# Designing a minibinder against a bacterial PilT domain protein

The starting design is a helical minibinder of 76 residues: SLRELVERAREIAERFDDDLLREAYEILRDFVERGDDDDDDELANIVYRAGSALRFARDFDDEDARELLRELRRLL

Its target is a bacterial PilT domain protein: MKYLVDTHILLWSFIEPEQLSKNVKIILLDENNDIYYSPINLWEISIKYSLKKLDLKGLKPEEFFEELDNSYYLCKEINNPDIITNYHLPLHHKDPFDRFLVWEAIRNDFVLITVDGSINEYKNDGLRTVN

Predicted structure:
């Protein structure tokens, strides 16, 4: 199964695993699953770090990325159509990072791993989520 | 039992020069030696930390290491 993580799940999987549900732990430990992150996750991390709204437990964003790059996570390449067609996604949710991840999951047949219940409205648009 | 899994992790870690296999063993060993194995939430965190180290290890292709990960997942 192909999974895409939101930024909270990505961060927690490395630095606060106690925040992950048991179901998410099972998914992340299954060697048969393909677990993806997006460059958008990295952009969100960098922006929130610069705004002092993100605690990386003493790591700088570059140090976090080095751990990620050496992990089992796969990077989902961003395609220009995935970006420019985002306007088709209904305006249930306004956070541009979340809108990108939701749209990418729909277009590329990912299951989105997320704790954010506010995006459940997108299930009618083809979004599949787990937590 | 978790003690049996600790012994299997030790044996695997001794066969390979792989820091992550040793880390997985040490995580499980330290948890069992503390006697905290009746806390379901702490057990889940320990299984995740040890399992991630196993899956990230260079020598994870070894079938004993793969089976150890599957057994750890069953504790969740």

The binder sits with its third and fourth helices against the target. From helix 3, Tyr48 lies among target Ser13, Pro17, Leu20, Lys25, Leu28 and Leu29, Arg55 hydrogen-bonds to the target backbone, and Phe56 meets target Ser71. From helix 4, Leu69 rests on target Leu29, while Arg66, Arg70 and Arg73 form salt bridges with the target's acidic Asp30–Glu31 loop. All structures here are computed, and so are the binding outcomes drawn from them; nothing is measured.

1. What does Ala44→Glu/Tyr48→Leu do to the starting design, our first incumbent? It is predicted to diminish binding greatly, leaving no reliable bound arrangement. Ala44 lies against target Lys22 and Lys25, where an acid looks reasonable. Leucine, however, lacks tyrosine's broad ring and hydroxyl, a plausible cost that this pair cannot isolate.

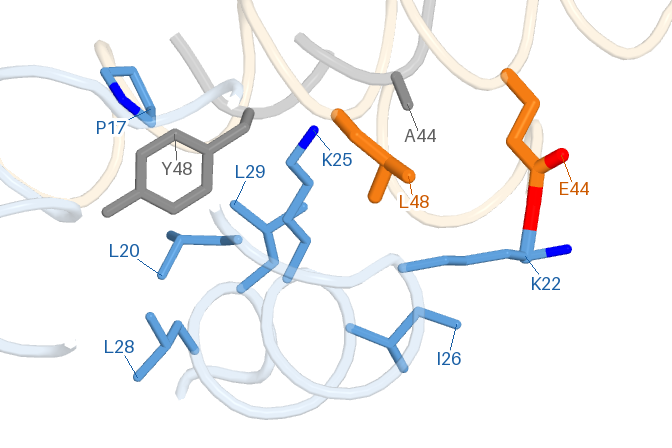
Ala44→Glu/Tyr48→Leu near target Pro17, Lys22, Lys25 and Leu28, with old side chains gray, new ones orange and target residues blue. Throughout, dashed lines are the polar contacts of just the one model drawn; the text goes by what most predictions agree on, which may be fewer bonds.

2. How does Val47→Pro/Leu76→Met fare? Predicted binding falls sharply, and the binder's placement becomes uncertain. Val47 only grazes target Leu29, but proline may disrupt helix 3. Replacing the terminal Leu76 could also disturb its fit against target Lys25 and Ile26.

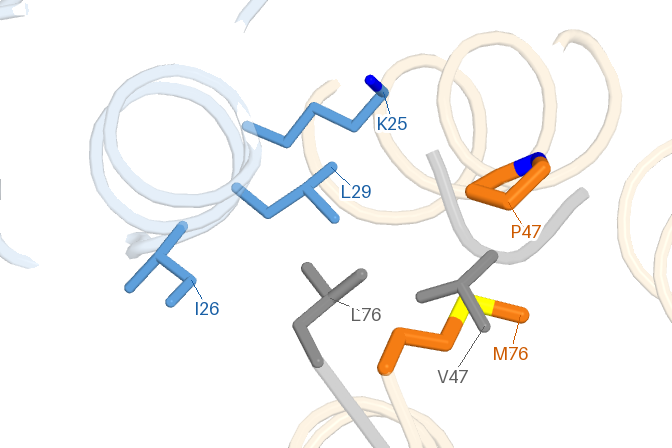
Val47→Pro/Leu76→Met laid onto the earlier pose, beside target Lys25, Ile26 and Leu29.

3. What follows from Arg55→Val/Arg73→Lys? Binding is predicted to diminish greatly, with no dependable complex to inspect. Valine cannot reproduce Arg55's hydrogen bonds to the backbone of target Leu28 and Asn33. Lysine keeps the charge that pairs Arg73 with target Asp30, so it seems the milder replacement.

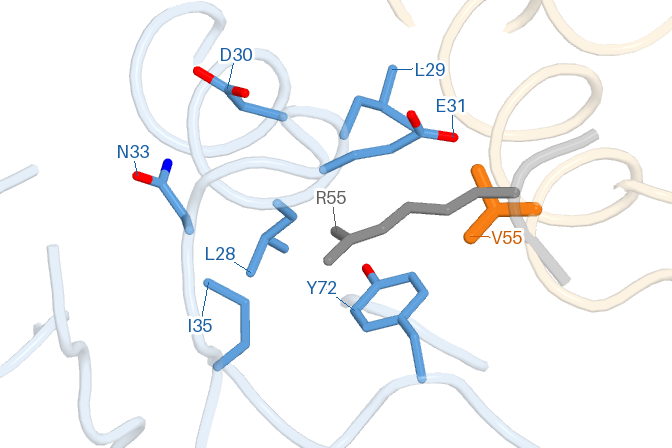
Arg55→Val near target Leu28, Asp30, Asn33 and Tyr72.

4. What is the effect of Tyr48→Phe/Phe56→His? The pair is predicted to boost binding and becomes the incumbent. Phe48 keeps the ring's packing while giving up hydrogen bonds to the target's Ser13 backbone and Tyr72, suggesting that the hydroxyl is dispensable. His56 touches target Tyr72 as well as Ser71, and binder Arg49 now meets target Pro17. Either replacement could supply the gain.

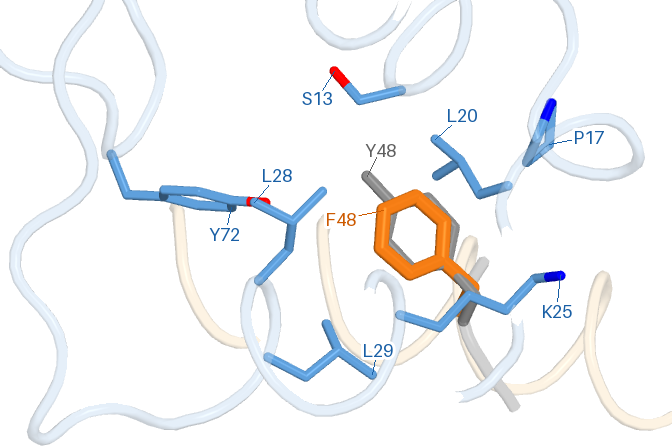
Tyr48→Phe among target Ser13, Pro17, Leu20, Leu28 and Tyr72.

5. How does Phe48→Ala/His56→Trp compare? Modelled binding is much diminished, and no convincing complex emerges. Alanine removes the ring from the target's largely nonpolar patch, while tryptophan adds bulk beside target Ser71 and Tyr72. Lost packing and crowding are both possible causes.

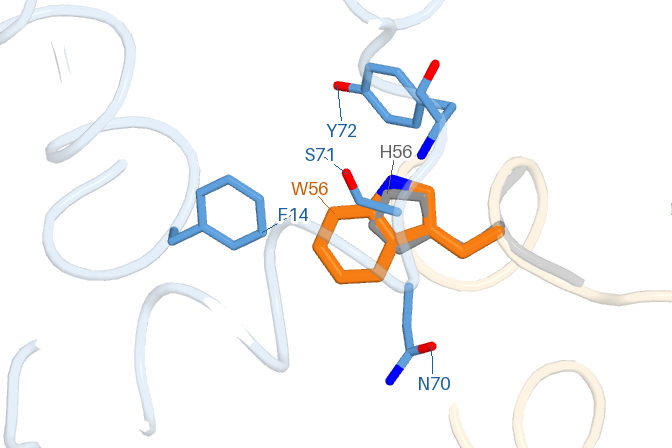
His56→Trp laid onto the earlier pose, near target Phe14, Ser71 and Tyr72.

6. What happens with His56→Arg/Asp61→Gly? Predicted binding gets a boost, and both replacements carry forward. Arginine meets target Ser71 and Tyr72 just as histidine does, and binder loop position 61 has no lasting target contact before or after. The contacts do not explain the gain.

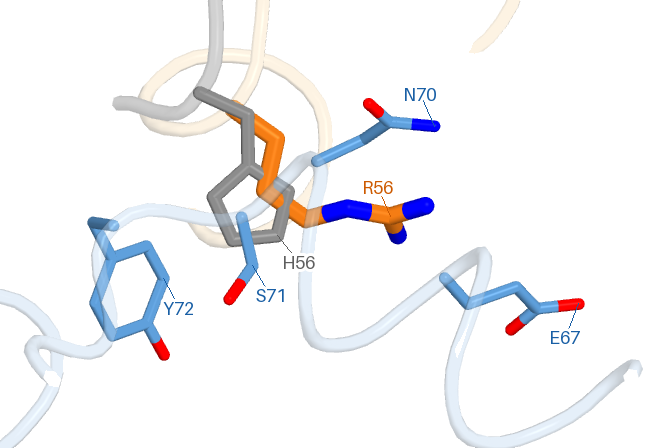
His56→Arg near target Glu67, Asn70, Ser71 and Tyr72.

7. Where does Asn45→Leu/Leu76→Ala lead? It is predicted to diminish binding severely, and the binder cannot be placed reliably. Asn45 touches target Glu18 and hydrogen-bonds to target Lys25, a bond leucine's side chain cannot make. Alanine offers target Lys25 and Ile26 less surface than Leu76 does. Either loss may matter.

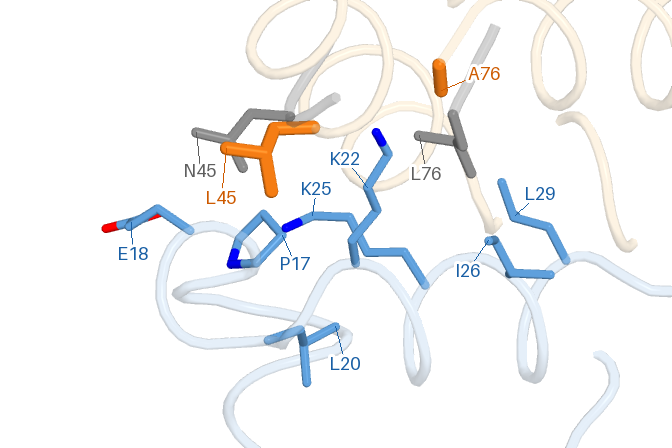
Asn45→Leu/Leu76→Ala laid onto the earlier pose, near target Glu18, Lys25 and Ile26.

8. What does Asp40→Glu do? Predicted binding is essentially unchanged, so the incumbent stays. Both acids merely brush target Lys22 from helix 3, and the extra length apparently adds nothing useful at this edge of the interface.

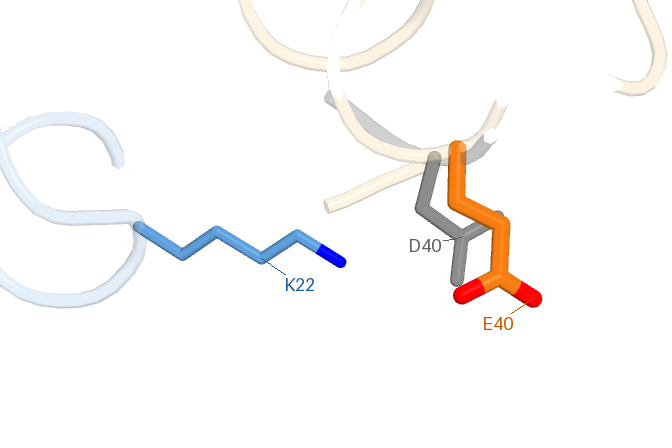
Asp40→Glu beside target Lys22.

9. How does Ser52→Asp turn out? Computed binding holds about level, and the replacement is not kept. On helix 3, serine skims target Leu29 and Tyr72, whereas aspartate hydrogen-bonds to that tyrosine. The cost of drawing a charge away from water may offset the new bond.

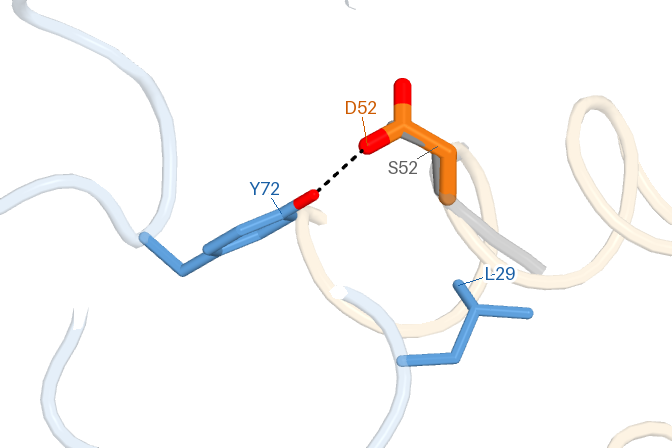
Ser52→Asp beside target Leu29 and Tyr72.

10. What comes of Gly51→Ala? This single methyl group is predicted to diminish binding greatly. Glycine makes only faint contact with target Leu29; alanine presses against it, and binder Leu69 loses its own contact with that leucine. The likely reading is that glycine leaves room for helices 3 and 4 to fit around target Leu29 together.

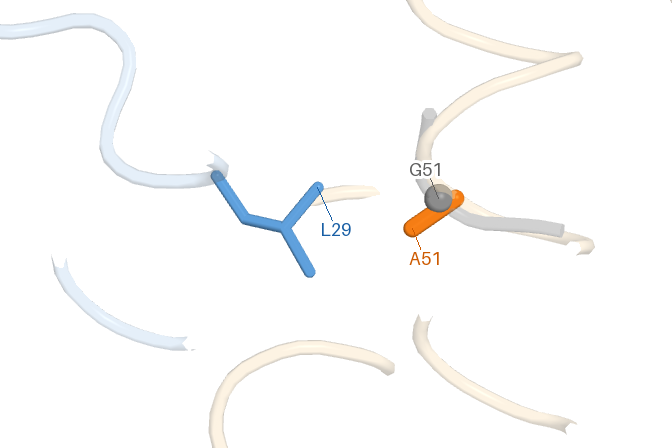
Gly51→Ala beside target Leu29.

11. What about Phe48→Val? Expected binding drops steeply, with no trustworthy bound position. Short, branched valine probably cannot span the target patch that includes Pro17, Leu20, Leu28 and Leu29, and it suits helices less well. Since this replacement comes alone, it indicates that being hydrophobic is not enough here.

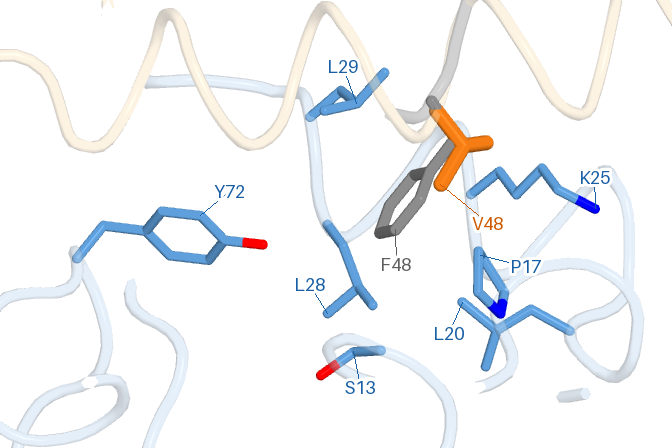
Phe48→Val laid onto the earlier pose, among target Pro17, Leu20, Leu28 and Leu29.

12. How does the design respond to Gly51→Leu/Arg73→Phe? Its predicted binding is heavily diminished, and its placement is unresolved. Leucine puts bulk beside target Leu29, where even alanine fares poorly, so crowding is plausible. Phenylalanine also cannot keep Arg73's salt bridge to target Asp30.

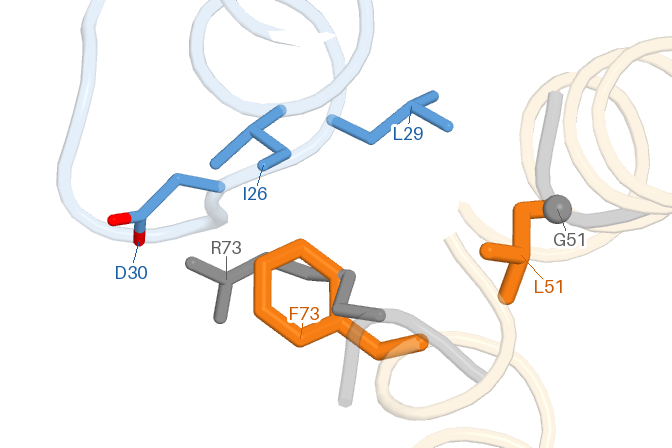
Gly51→Leu/Arg73→Phe near target Ile26, Leu29 and Asp30.

13. What results from Arg49→Val/Leu69→Phe? Modelled binding stays much the same, and the incumbent stands. Valine retains contact with target Pro17, and phenylalanine reaches target Glu31 as well as Leu29. Elsewhere, binder Arg55 loses hydrogen bonds to the backbone of target Asp30 and Asn33, binder Asn45 shifts its bond from target Lys25 to the Glu18 backbone, and the binder's Leu76 backbone bonds to target Lys22. Gains and losses may cancel.

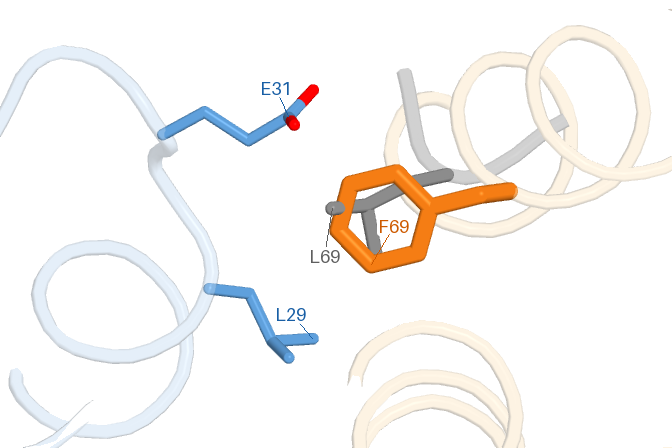
Leu69→Phe beside target Leu29 and Glu31.

14. How does Asp40→Tyr/Ser52→Ile perform? It is predicted to diminish binding substantially. Tyr40 loses the acid's glancing contact with target Lys22, while Ile52 meets target Leu29 and Tyr72 more fully than serine does. These contacts do not readily explain so large a drop, though isoleucine might strain the fit.

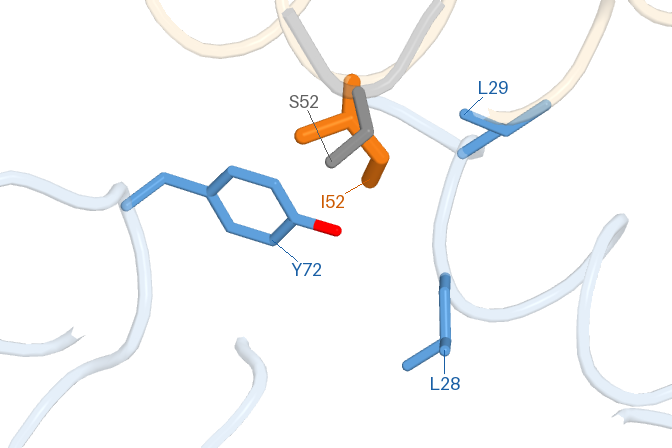
Ser52→Ile near target Leu28, Leu29 and Tyr72.

15. What does Arg56→Tyr/Arg73→Tyr bring? Computed binding is far weaker, and the complex is too uncertain to interpret. Rings replace flexible, positive side chains beside target Ser71 and Tyr72 and beside target Leu29 and Asp30. Poor fit or lost charge could be responsible.

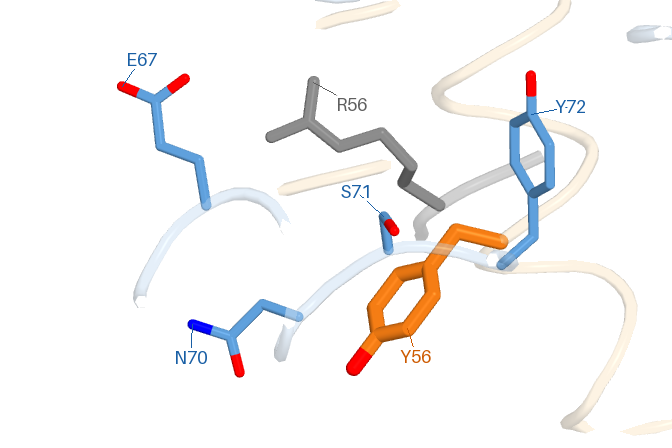
Arg56→Tyr near target Glu67, Ser71 and Tyr72.

16. What happens with Arg56→Ser? It is predicted to boost binding greatly, making this design the incumbent. Serine keeps the contact with target Ser71 and exchanges arginine's packing against target Tyr72 for a hydrogen bond to that residue's backbone. A hydroxyl held close to helix 3 seems well placed for this target loop.

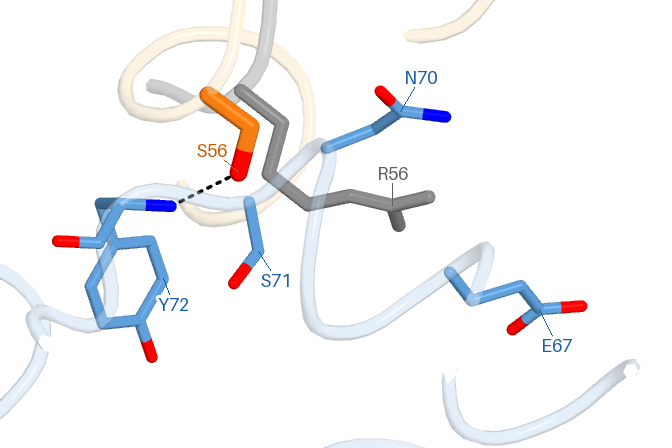
Arg56→Ser near target Asn70, Ser71 and Tyr72.

17. How does Arg55→Val/Ser56→Thr fare? Predicted binding diminishes sharply. Val55 still touches target Tyr72 but loses the hydrogen bonds to the backbone of target Leu28, Asp30 and Asn33. Thr56 stays against target Ser71 yet, despite its hydroxyl, misses the Tyr72 backbone. Binder Arg49 also leaves target Pro17. The lost bonds are a likely cause, though each replacement's share is unknown.

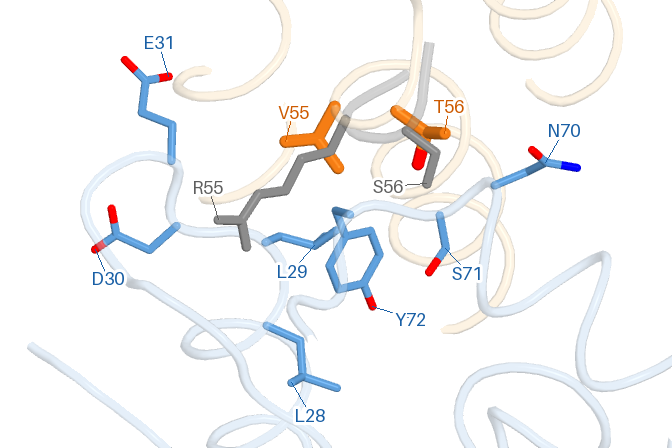
Arg55→Val/Ser56→Thr near target Leu28, Asp30, Ser71 and Tyr72.

18. What is the effect of Asn45→His/Arg73→Ile? Little changes in predicted binding, and neither replacement is kept. His45 still meets target Glu18 but lacks the bond to target Lys25. Ile73 gives up the salt bridge to target Asp30, keeps target Leu29 and adds target Ile26, while binder Arg66 gains a salt bridge to target Glu31. The new contacts may compensate for the old.

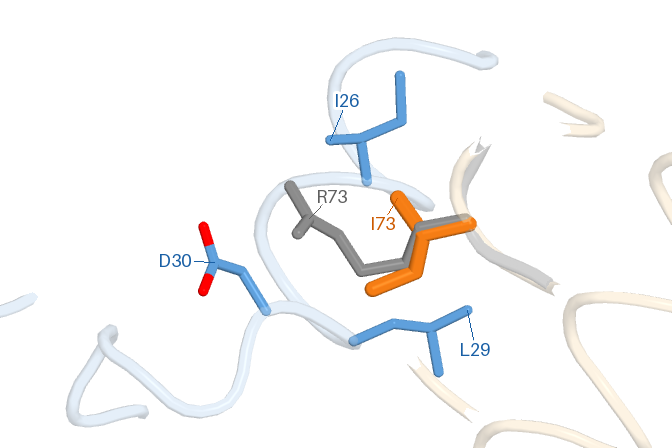
Arg73→Ile near target Ile26, Leu29 and Asp30.

The best overall is design 16, which carries Tyr48→Phe/Phe56→Ser/Asp61→Gly and is predicted to bind far better than the start, with a confidently modelled interface: SLRELVERAREIAERFDDDLLREAYEILRDFVERGDDDDDDELANIVFRAGSALRSARDFGDEDARELLRELRRLL

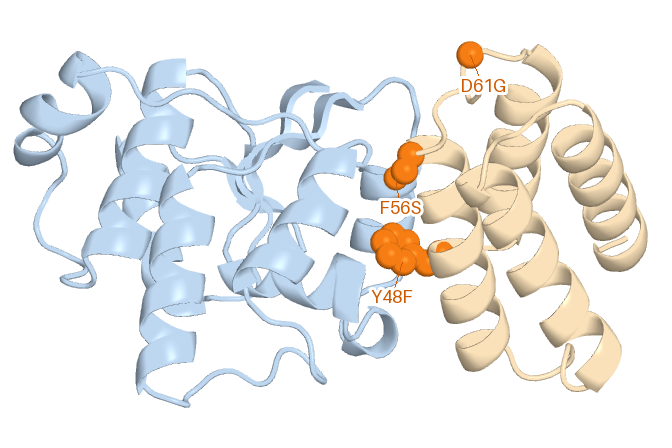
The final complex, with the target pale blue, the binder pale orange and side chains that differ from the start as orange spheres.

What does this target want from a binder? The predictions favor an aromatic ring at binder position 48, covering the patch around target Pro17, Leu20, Leu28 and Leu29, and glycine at 51, apparently to leave room for target Leu29. They also favor polar side chains that reach the target backbone: serine at 56, supported by a single replacement, and arginine at 55, tested only in pairs.

Around this core, binder Leu69 and Leu76 supply nonpolar packing, and binder Arg70 and Arg73 pair with target Glu31 and Asp30, although the Asp30 bridge appears replaceable. Binder positions 45, 49, 69 and 73 accept some alternatives without predicted gain. The predictions disfavor a small aliphatic residue at 48 and added bulk at 51. Less certainly, because the evidence comes from pairs, they also argue against proline in helix 3, isoleucine at 52, valine at 55 and large rings at 56.